# Shaping a minibinder for a Rhodanobacter lipoprotein

The target, a Rhodanobacter lipoprotein with a Yx(FWY)xxD motif: MFRRVAMLLMLSGTAAAGAVPQRGAQGVLVGSGGQTLYTYDLDGSSGHSRCDGSCAVVWPPYLADSQARPIGDYSVTTRTDGSRQWAYRKHPLYLFAGDDKPGDRDGDGVNGSWHVVP

The starting minibinder, 83 residues long: EEGLSEEEREERRRRRRRRENRELVEDMPYVLQLKLERLLRKMREAVRGGELRERAEEIERAERDLVESAEQYAEIVKEMEAQ

Structure prediction before any mutation:
Amino acid sequence: MFRRVAMLLMLSGTAAAGAVPQRGAQGVLVGSGGQTLYTYDLDGSSGHSRCDGSCAVVWPPYLADSQARPIGDYSVTTRTDGSRQWAYRKHPLYLFAGDDKPGDRDGDGVNGSWHVVP
Amino acid sequence: EEGLSEEEREERRRRRRRRENRELVEDMPYVLQLKLERLLRKMREAVRGGELRERAEEIERAERDLVESAEQYAEIVKEMEAQ
Repeated sequence: MFRRVAMLLMLSGTAAAGAVPQRGAQGVLVGSGGQTLYTYDLDGSSGHSRCDGSCAVVWPPYLADSQARPIGDYSVTTRTDGSRQWAYRKHPLYLFAGDDKPGDRDGDGVNGSWHVVP
Repeated sequence: EEGLSEEEREERRRRRRRRENRELVEDMPYVLQLKLERLLRKMREAVRGGELRERAEEIERAERDLVESAEQYAEIVKEMEAQ
């Protein structure tokens, strides 16, 4: 049994996680790197992400690590692949692949379904 | 419910996959536009400031990012055409 494979998979999973969201200088939710966060209307307040697979290429989930715990309006939901995603008031939170640097919010209003979180 | 046939489950999977591909096809052109505009802006700034050599790595990284997204888009379009 080769433990090297298991180690690589675990390291990959934890490298993408971020800390609890907070409000940035523009008054919208941001991740730990200052990245603008978005909600998807089809998710609603269900606490379940409907943006899986190819959707997640454009709208990567804002992941939470294994130690993340609910606090205030923030919670953690489990995606179908087992990864953990931050949510605000039960709306799963996402990044946008078109954003480049902190303060970018080019995903706001896309398809009328994606919104920053004031 | 547990009463769904395997044929019905297969049809549900096909509908989900088609929806996911359609969403990506609709959104990815906008992502590509943003990345292209970012690359062009970085090049113009480097030329205007006389820093093309100093900013080459940054420009090459932006180019690779755009190309990767374009390749993902092309692959999805191929998958949709094969359906």

The binder lays its first helix across the target's helical Ser54 and Val58 and over loops bearing aromatic residues (Tyr40, Trp59, Phe96) and acidic ones (Asp100, Asp106). Every structure and outcome here is computed, with nothing measured in a lab. Each mutant changes one binder residue in the parent sequence, the best design so far.

## Val31 to Glu

Would Val31 to Glu help or hurt the interaction? It is predicted to hurt badly. Val31 rests against the target's Phe96 and Ala97, and the mutant cannot be placed reliably, probably because a charge suits this nonpolar patch poorly.

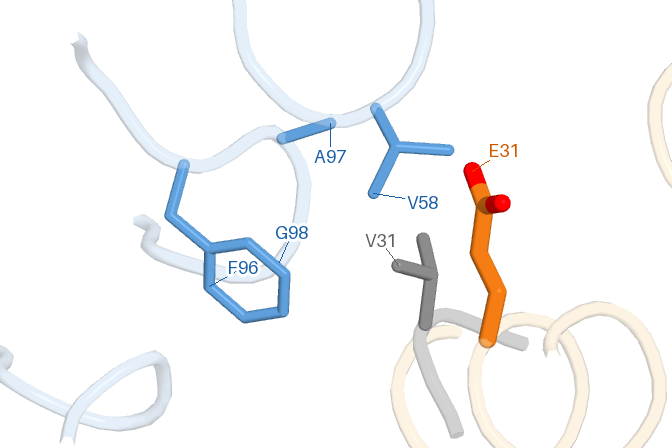
Val31 to Glu on the parent's pose, with the old side chain gray, the new orange, and target residues including Phe96 and Ala97 blue. Each close-up shows one of several predicted models, with close polar atoms joined by dashes; the discussion ignores those that don't recur across predictions.

## Lys42 to Gln

How does Lys42 to Gln change binding? It leaves predicted binding about as is. Lys42 only grazes the target's Asp100, and glutamine makes no lasting contact, so little seems at stake. We keep lysine.

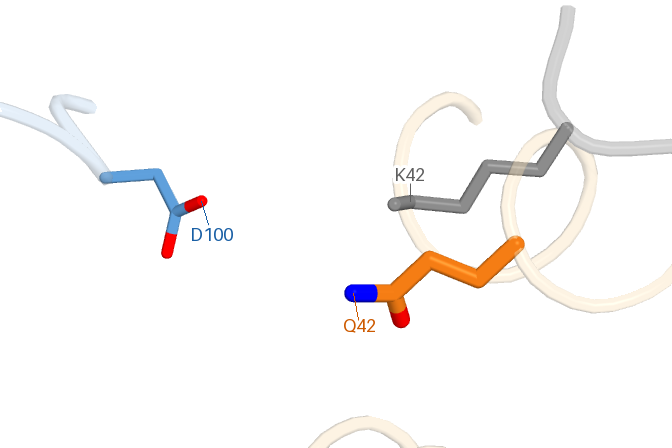
Lys42 to Gln beside target Asp100.

## Ile76 to Val

Would ordering Ile76 to Val give us a better binder? Yes, a far better one by prediction, and we carry it forward. Ile76, on the second helix, brushes the target's Ser54, while valine has no steady contact. Elsewhere, binder Asn21 gains a hydrogen bond to Ser54, and binder Leu24 meets target Val57. Perhaps the smaller side chain lets the first helix settle better.

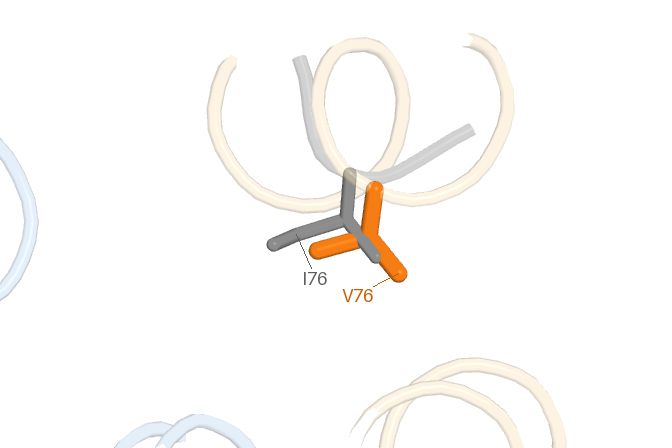
Ile76 to Val, with the old binder laid onto the new pose and no target residue near enough to draw.

## Arg38 to Ile

Does Arg38 to Ile reduce affinity? Yes, predicted affinity falls sharply. Arg38 hydrogen-bonds to the backbone of target Gly98 and lies against target Asp100. Isoleucine's side chain cannot make that bond, which may be why no convincing pose emerges.

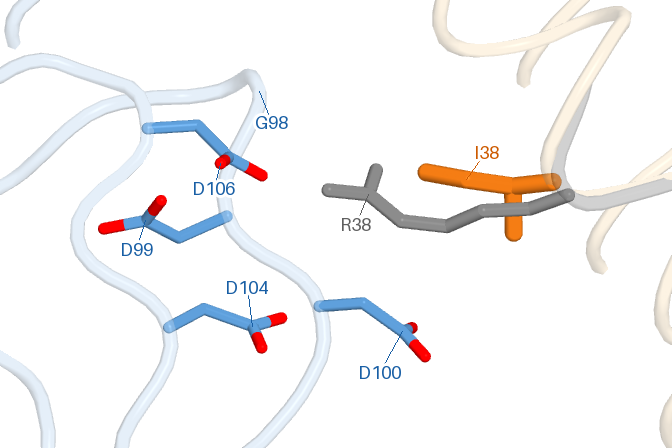
Arg38 to Ile on the parent's pose, near target Gly98 and Asp100.

## Asp27 to Ala

Would Asp27 to Ala help or hurt? It is predicted to help, and joins the parent sequence. Asp27 touches the target's Val58 and hydrogen-bonds to its Trp59 and Asn111, whereas alanine hardly reaches the surface.

Binder Leu34 loses contact with target Phe96, but binder Arg19 and Glu20 gain hydrogen bonds to the target backbone at Arg50 and Asp52, and Arg19 meets target Leu42. Aspartate's bonds may not repay the cost of stripping water from its charge.

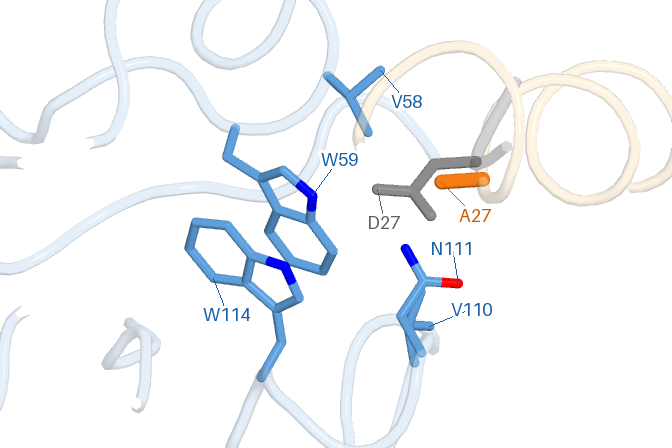
Asp27 to Ala near target Val58, Trp59 and Asn111.

## Arg38 to Gln

What does Arg38 to Gln do to binding? It boosts predicted binding, so we keep it. Glutamine gives up the salt bridge that arginine now makes with target Asp100, but still touches that residue and bonds to the target's Gly98 backbone. Binder Arg41 and Lys42 pair with Asp100 instead, and binder Leu34 regains target Phe96. Set beside isoleucine, this suggests the hydrogen bond matters more than the charge.

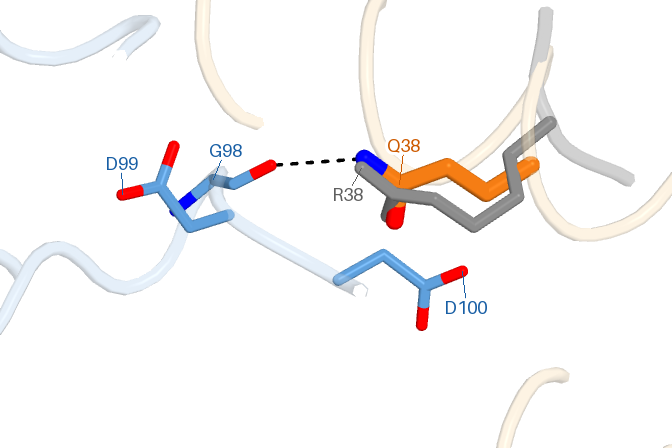
Arg38 to Gln beside target Gly98, Asp99 and Asp100.

## Glu23 to Arg

Would Glu23 to Arg give us a better binder? No, the prediction is a far worse one. Glu23 hydrogen-bonds to the target's Tyr40, Asn111 and Trp114. Arginine keeps only the Tyr40 bond, and binder Glu20 loses its bond to target Asp52. A long, positive donor apparently cannot replace this acceptor.

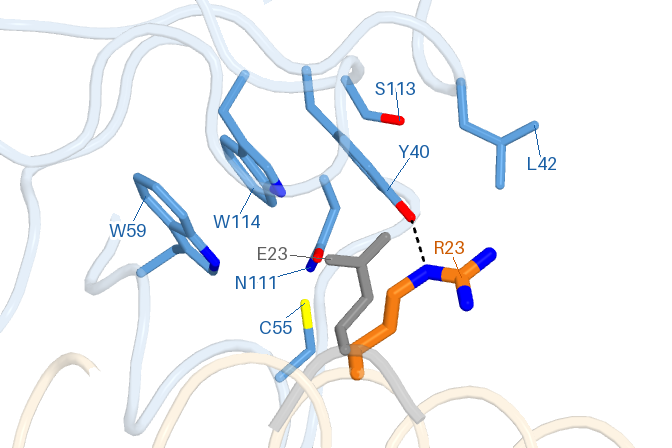
Glu23 to Arg among target Tyr40, Asn111 and Trp114.

## Glu23 to Asp

Does Glu23 to Asp reduce affinity? Yes, it lowers predicted affinity. Aspartate keeps the charge but loses glutamate's hydrogen bonds and scarcely meets target Tyr40. New backbone bonds from binder Glu20 and Asn21 to target Ser54 do not compensate, so reach seems to matter.

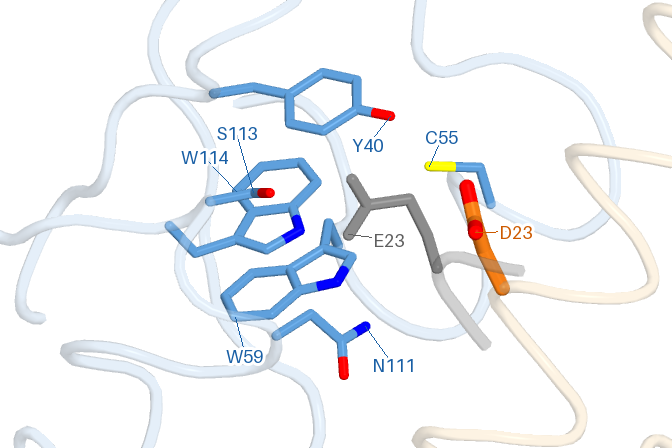
Glu23 to Asp among target Tyr40, Cys55 and Trp114.

## Tyr30 to Phe

Would Tyr30 to Phe help or hurt? It is expected to hurt greatly. Tyr30 sits against the target's Phe96, Asp106 and Val110 and hydrogen-bonds to the Asp106 backbone. Phenylalanine lacks only the hydroxyl, yet the pose becomes uncertain, suggesting that this bond is an anchor.

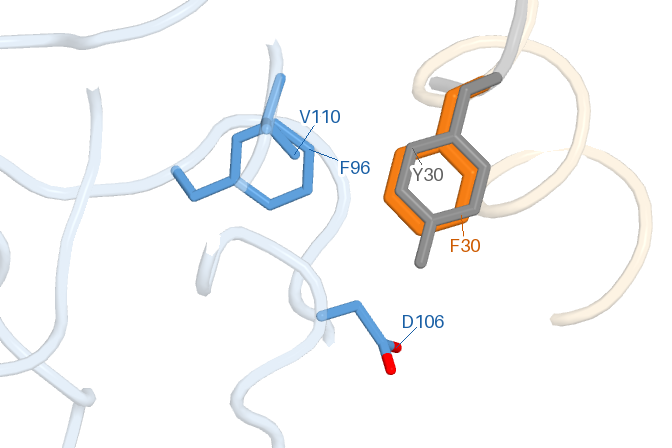
Tyr30 to Phe on the parent's pose, near target Phe96, Asp106 and Val110.

## Leu34 to Phe

How does Leu34 to Phe affect binding? It severely erodes predicted binding. Leu34 nestles among the target's Phe96, Gly98 and Asp106. The mutant finds no dependable placement, perhaps because the rigid ring is too bulky.

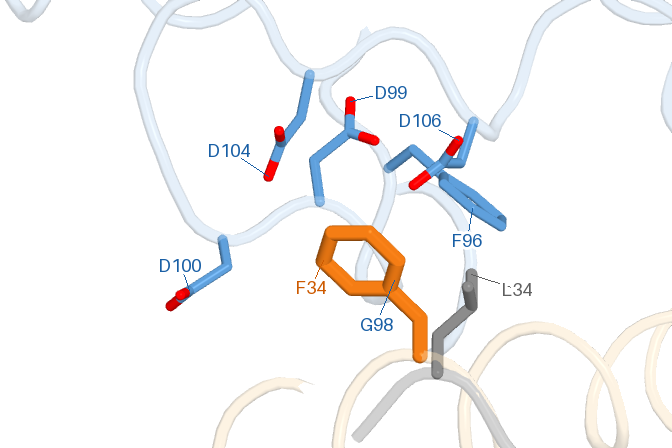
Leu34 to Phe on the parent's pose, near target Phe96, Gly98 and Asp106.

## Glu20 to Arg

Would ordering Glu20 to Arg get us a better binder? No, a much worse one is predicted. Glu20 lies against the target's Asp52 and Cys55 and bonds to the Asp52 backbone. Reversing its charge might seem attractive beside that aspartate, but no reliable pose results. Accepting the backbone hydrogen bond may outweigh the repulsion.

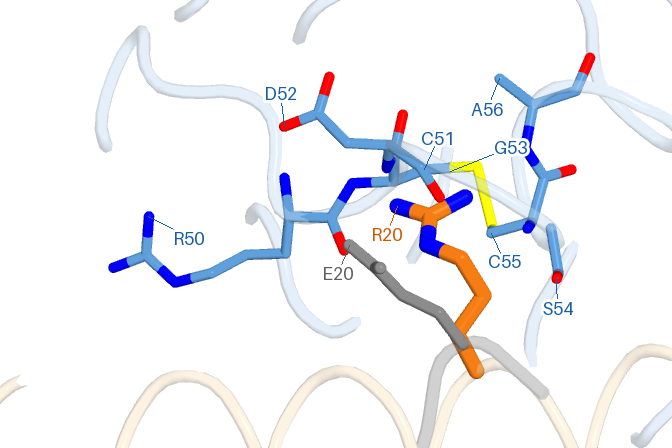
Glu20 to Arg on the parent's pose, near target Arg50, Asp52 and Cys55.

## Lys35 to Glu

Does Lys35 to Glu reduce affinity? Yes, computed affinity drops steeply. Lys35 hydrogen-bonds to the backbone of target Ala97. Glutamate cannot donate to a carbonyl oxygen, which plausibly explains why the mutant has no clear pose.

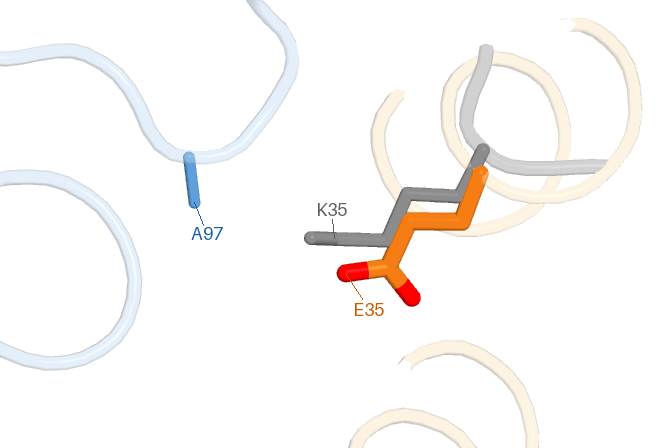
Lys35 to Glu on the parent's pose, beside target Ala97.

## Val31 to Arg

Would Val31 to Arg help or hurt? It hurts the modelled interaction greatly. Valine's fit against target Phe96 and Ala97 again gives way to an uncertain placement. With both charges failing, this spot probably prefers something small and nonpolar.

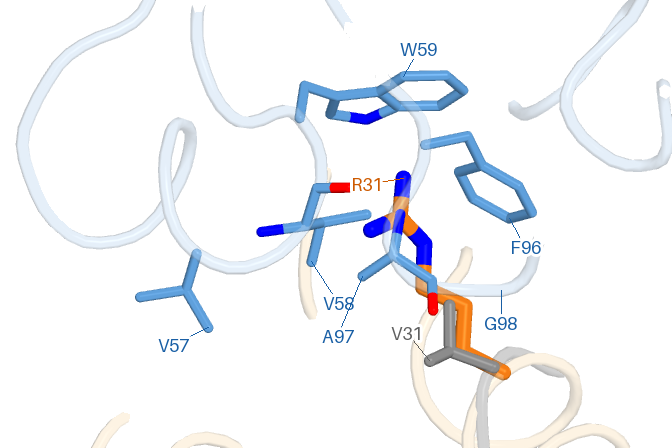
Val31 to Arg on the parent's pose, near target Val58, Phe96 and Ala97.

## Arg19 to Gln

How does Arg19 to Gln change binding? Predicted binding stays about level. Like arginine, glutamine touches the target's Leu42 and bonds to its Arg50 backbone, so the charge seems dispensable. Added bonds to the target's Tyr40 and, from neighboring binder residues, its Ser54 bring no clear gain. Arginine stays.

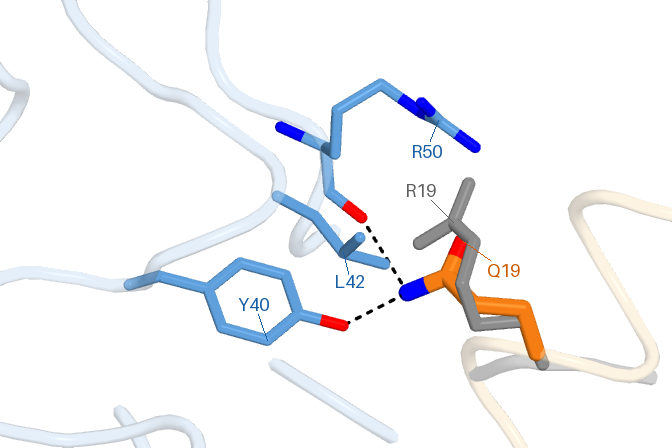
Arg19 to Gln near target Tyr40, Leu42 and Arg50.

## Glu26 to Arg

Would Glu26 to Arg give us a better binder? No, a roughly equivalent one is expected. Glutamate skims target Asn111 and arginine rests more fully against it, but this position seems tolerant of either charge. The parent sequence stands.

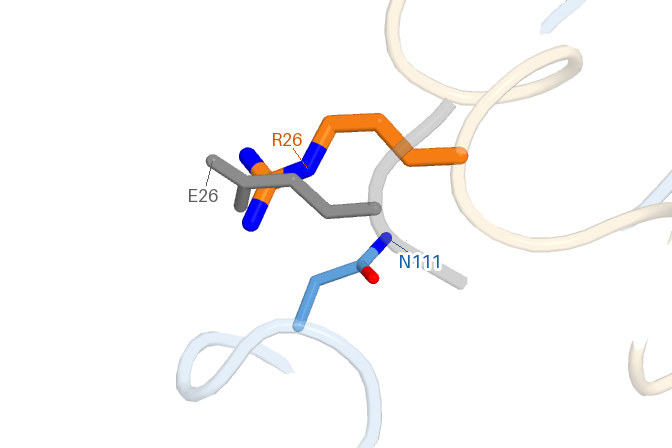
Glu26 to Arg beside target Asn111.

## Glu20 to Leu

Does Glu20 to Leu reduce affinity? Yes, a large loss is predicted. Leucine still touches the target's Asp52 and Cys55 but loses the backbone hydrogen bond. The pose shifts, costing binder Tyr30 its packing against target Asp106 and binder Arg41 its salt bridge to target Asp100. As with arginine, the missing acceptor is a likely cause.

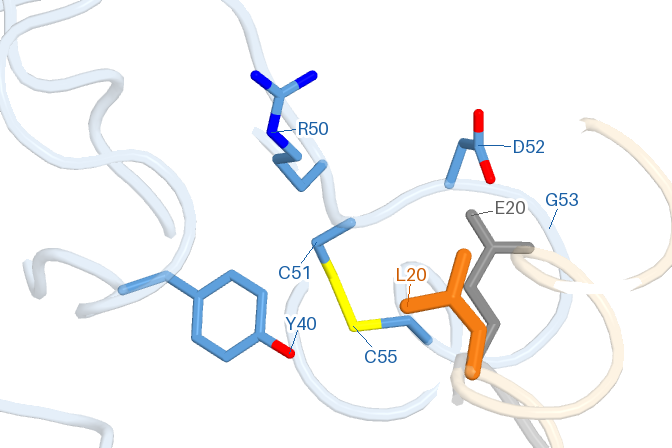
Glu20 to Leu near target Asp52 and Cys55.

## What this target wants

The best design carries Ile76 to Val, Asp27 to Ala and Arg38 to Gln, and is predicted to bind far better than the start.

Its sequence: EEGLSEEEREERRRRRRRRENRELVEAMPYVLQLKLEQLLRKMREAVRGGELRERAEEIERAERDLVESAEQYAEVVKEMEAQ

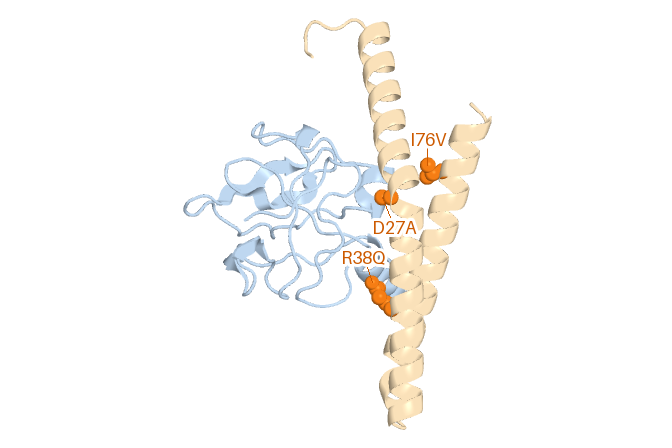
The final complex, with the target pale blue, the binder pale orange and the changed side chains as orange spheres.

The predictions favor a first helix that hydrogen-bonds to the target's loop backbone, through an acceptor at binder position 20, the hydroxyl of Tyr30, and donors at 35 and 38. They also favor glutamate at 23, long enough to reach the target's Tyr40, Asn111 and Trp114. Modest nonpolar side chains at binder positions 31 and 34 cover target Phe96, while smaller residues do better at 27 and 76. Positions 19, 26 and 42 tolerate the changes tried, though 42 is tested only before its salt bridge forms.

By these predictions, a binder should avoid charge at 31, an aromatic ring at 34, a shorter or positive side chain at 23, and any change that gives up the bond to the target's backbone at 20, 30, 35 or 38.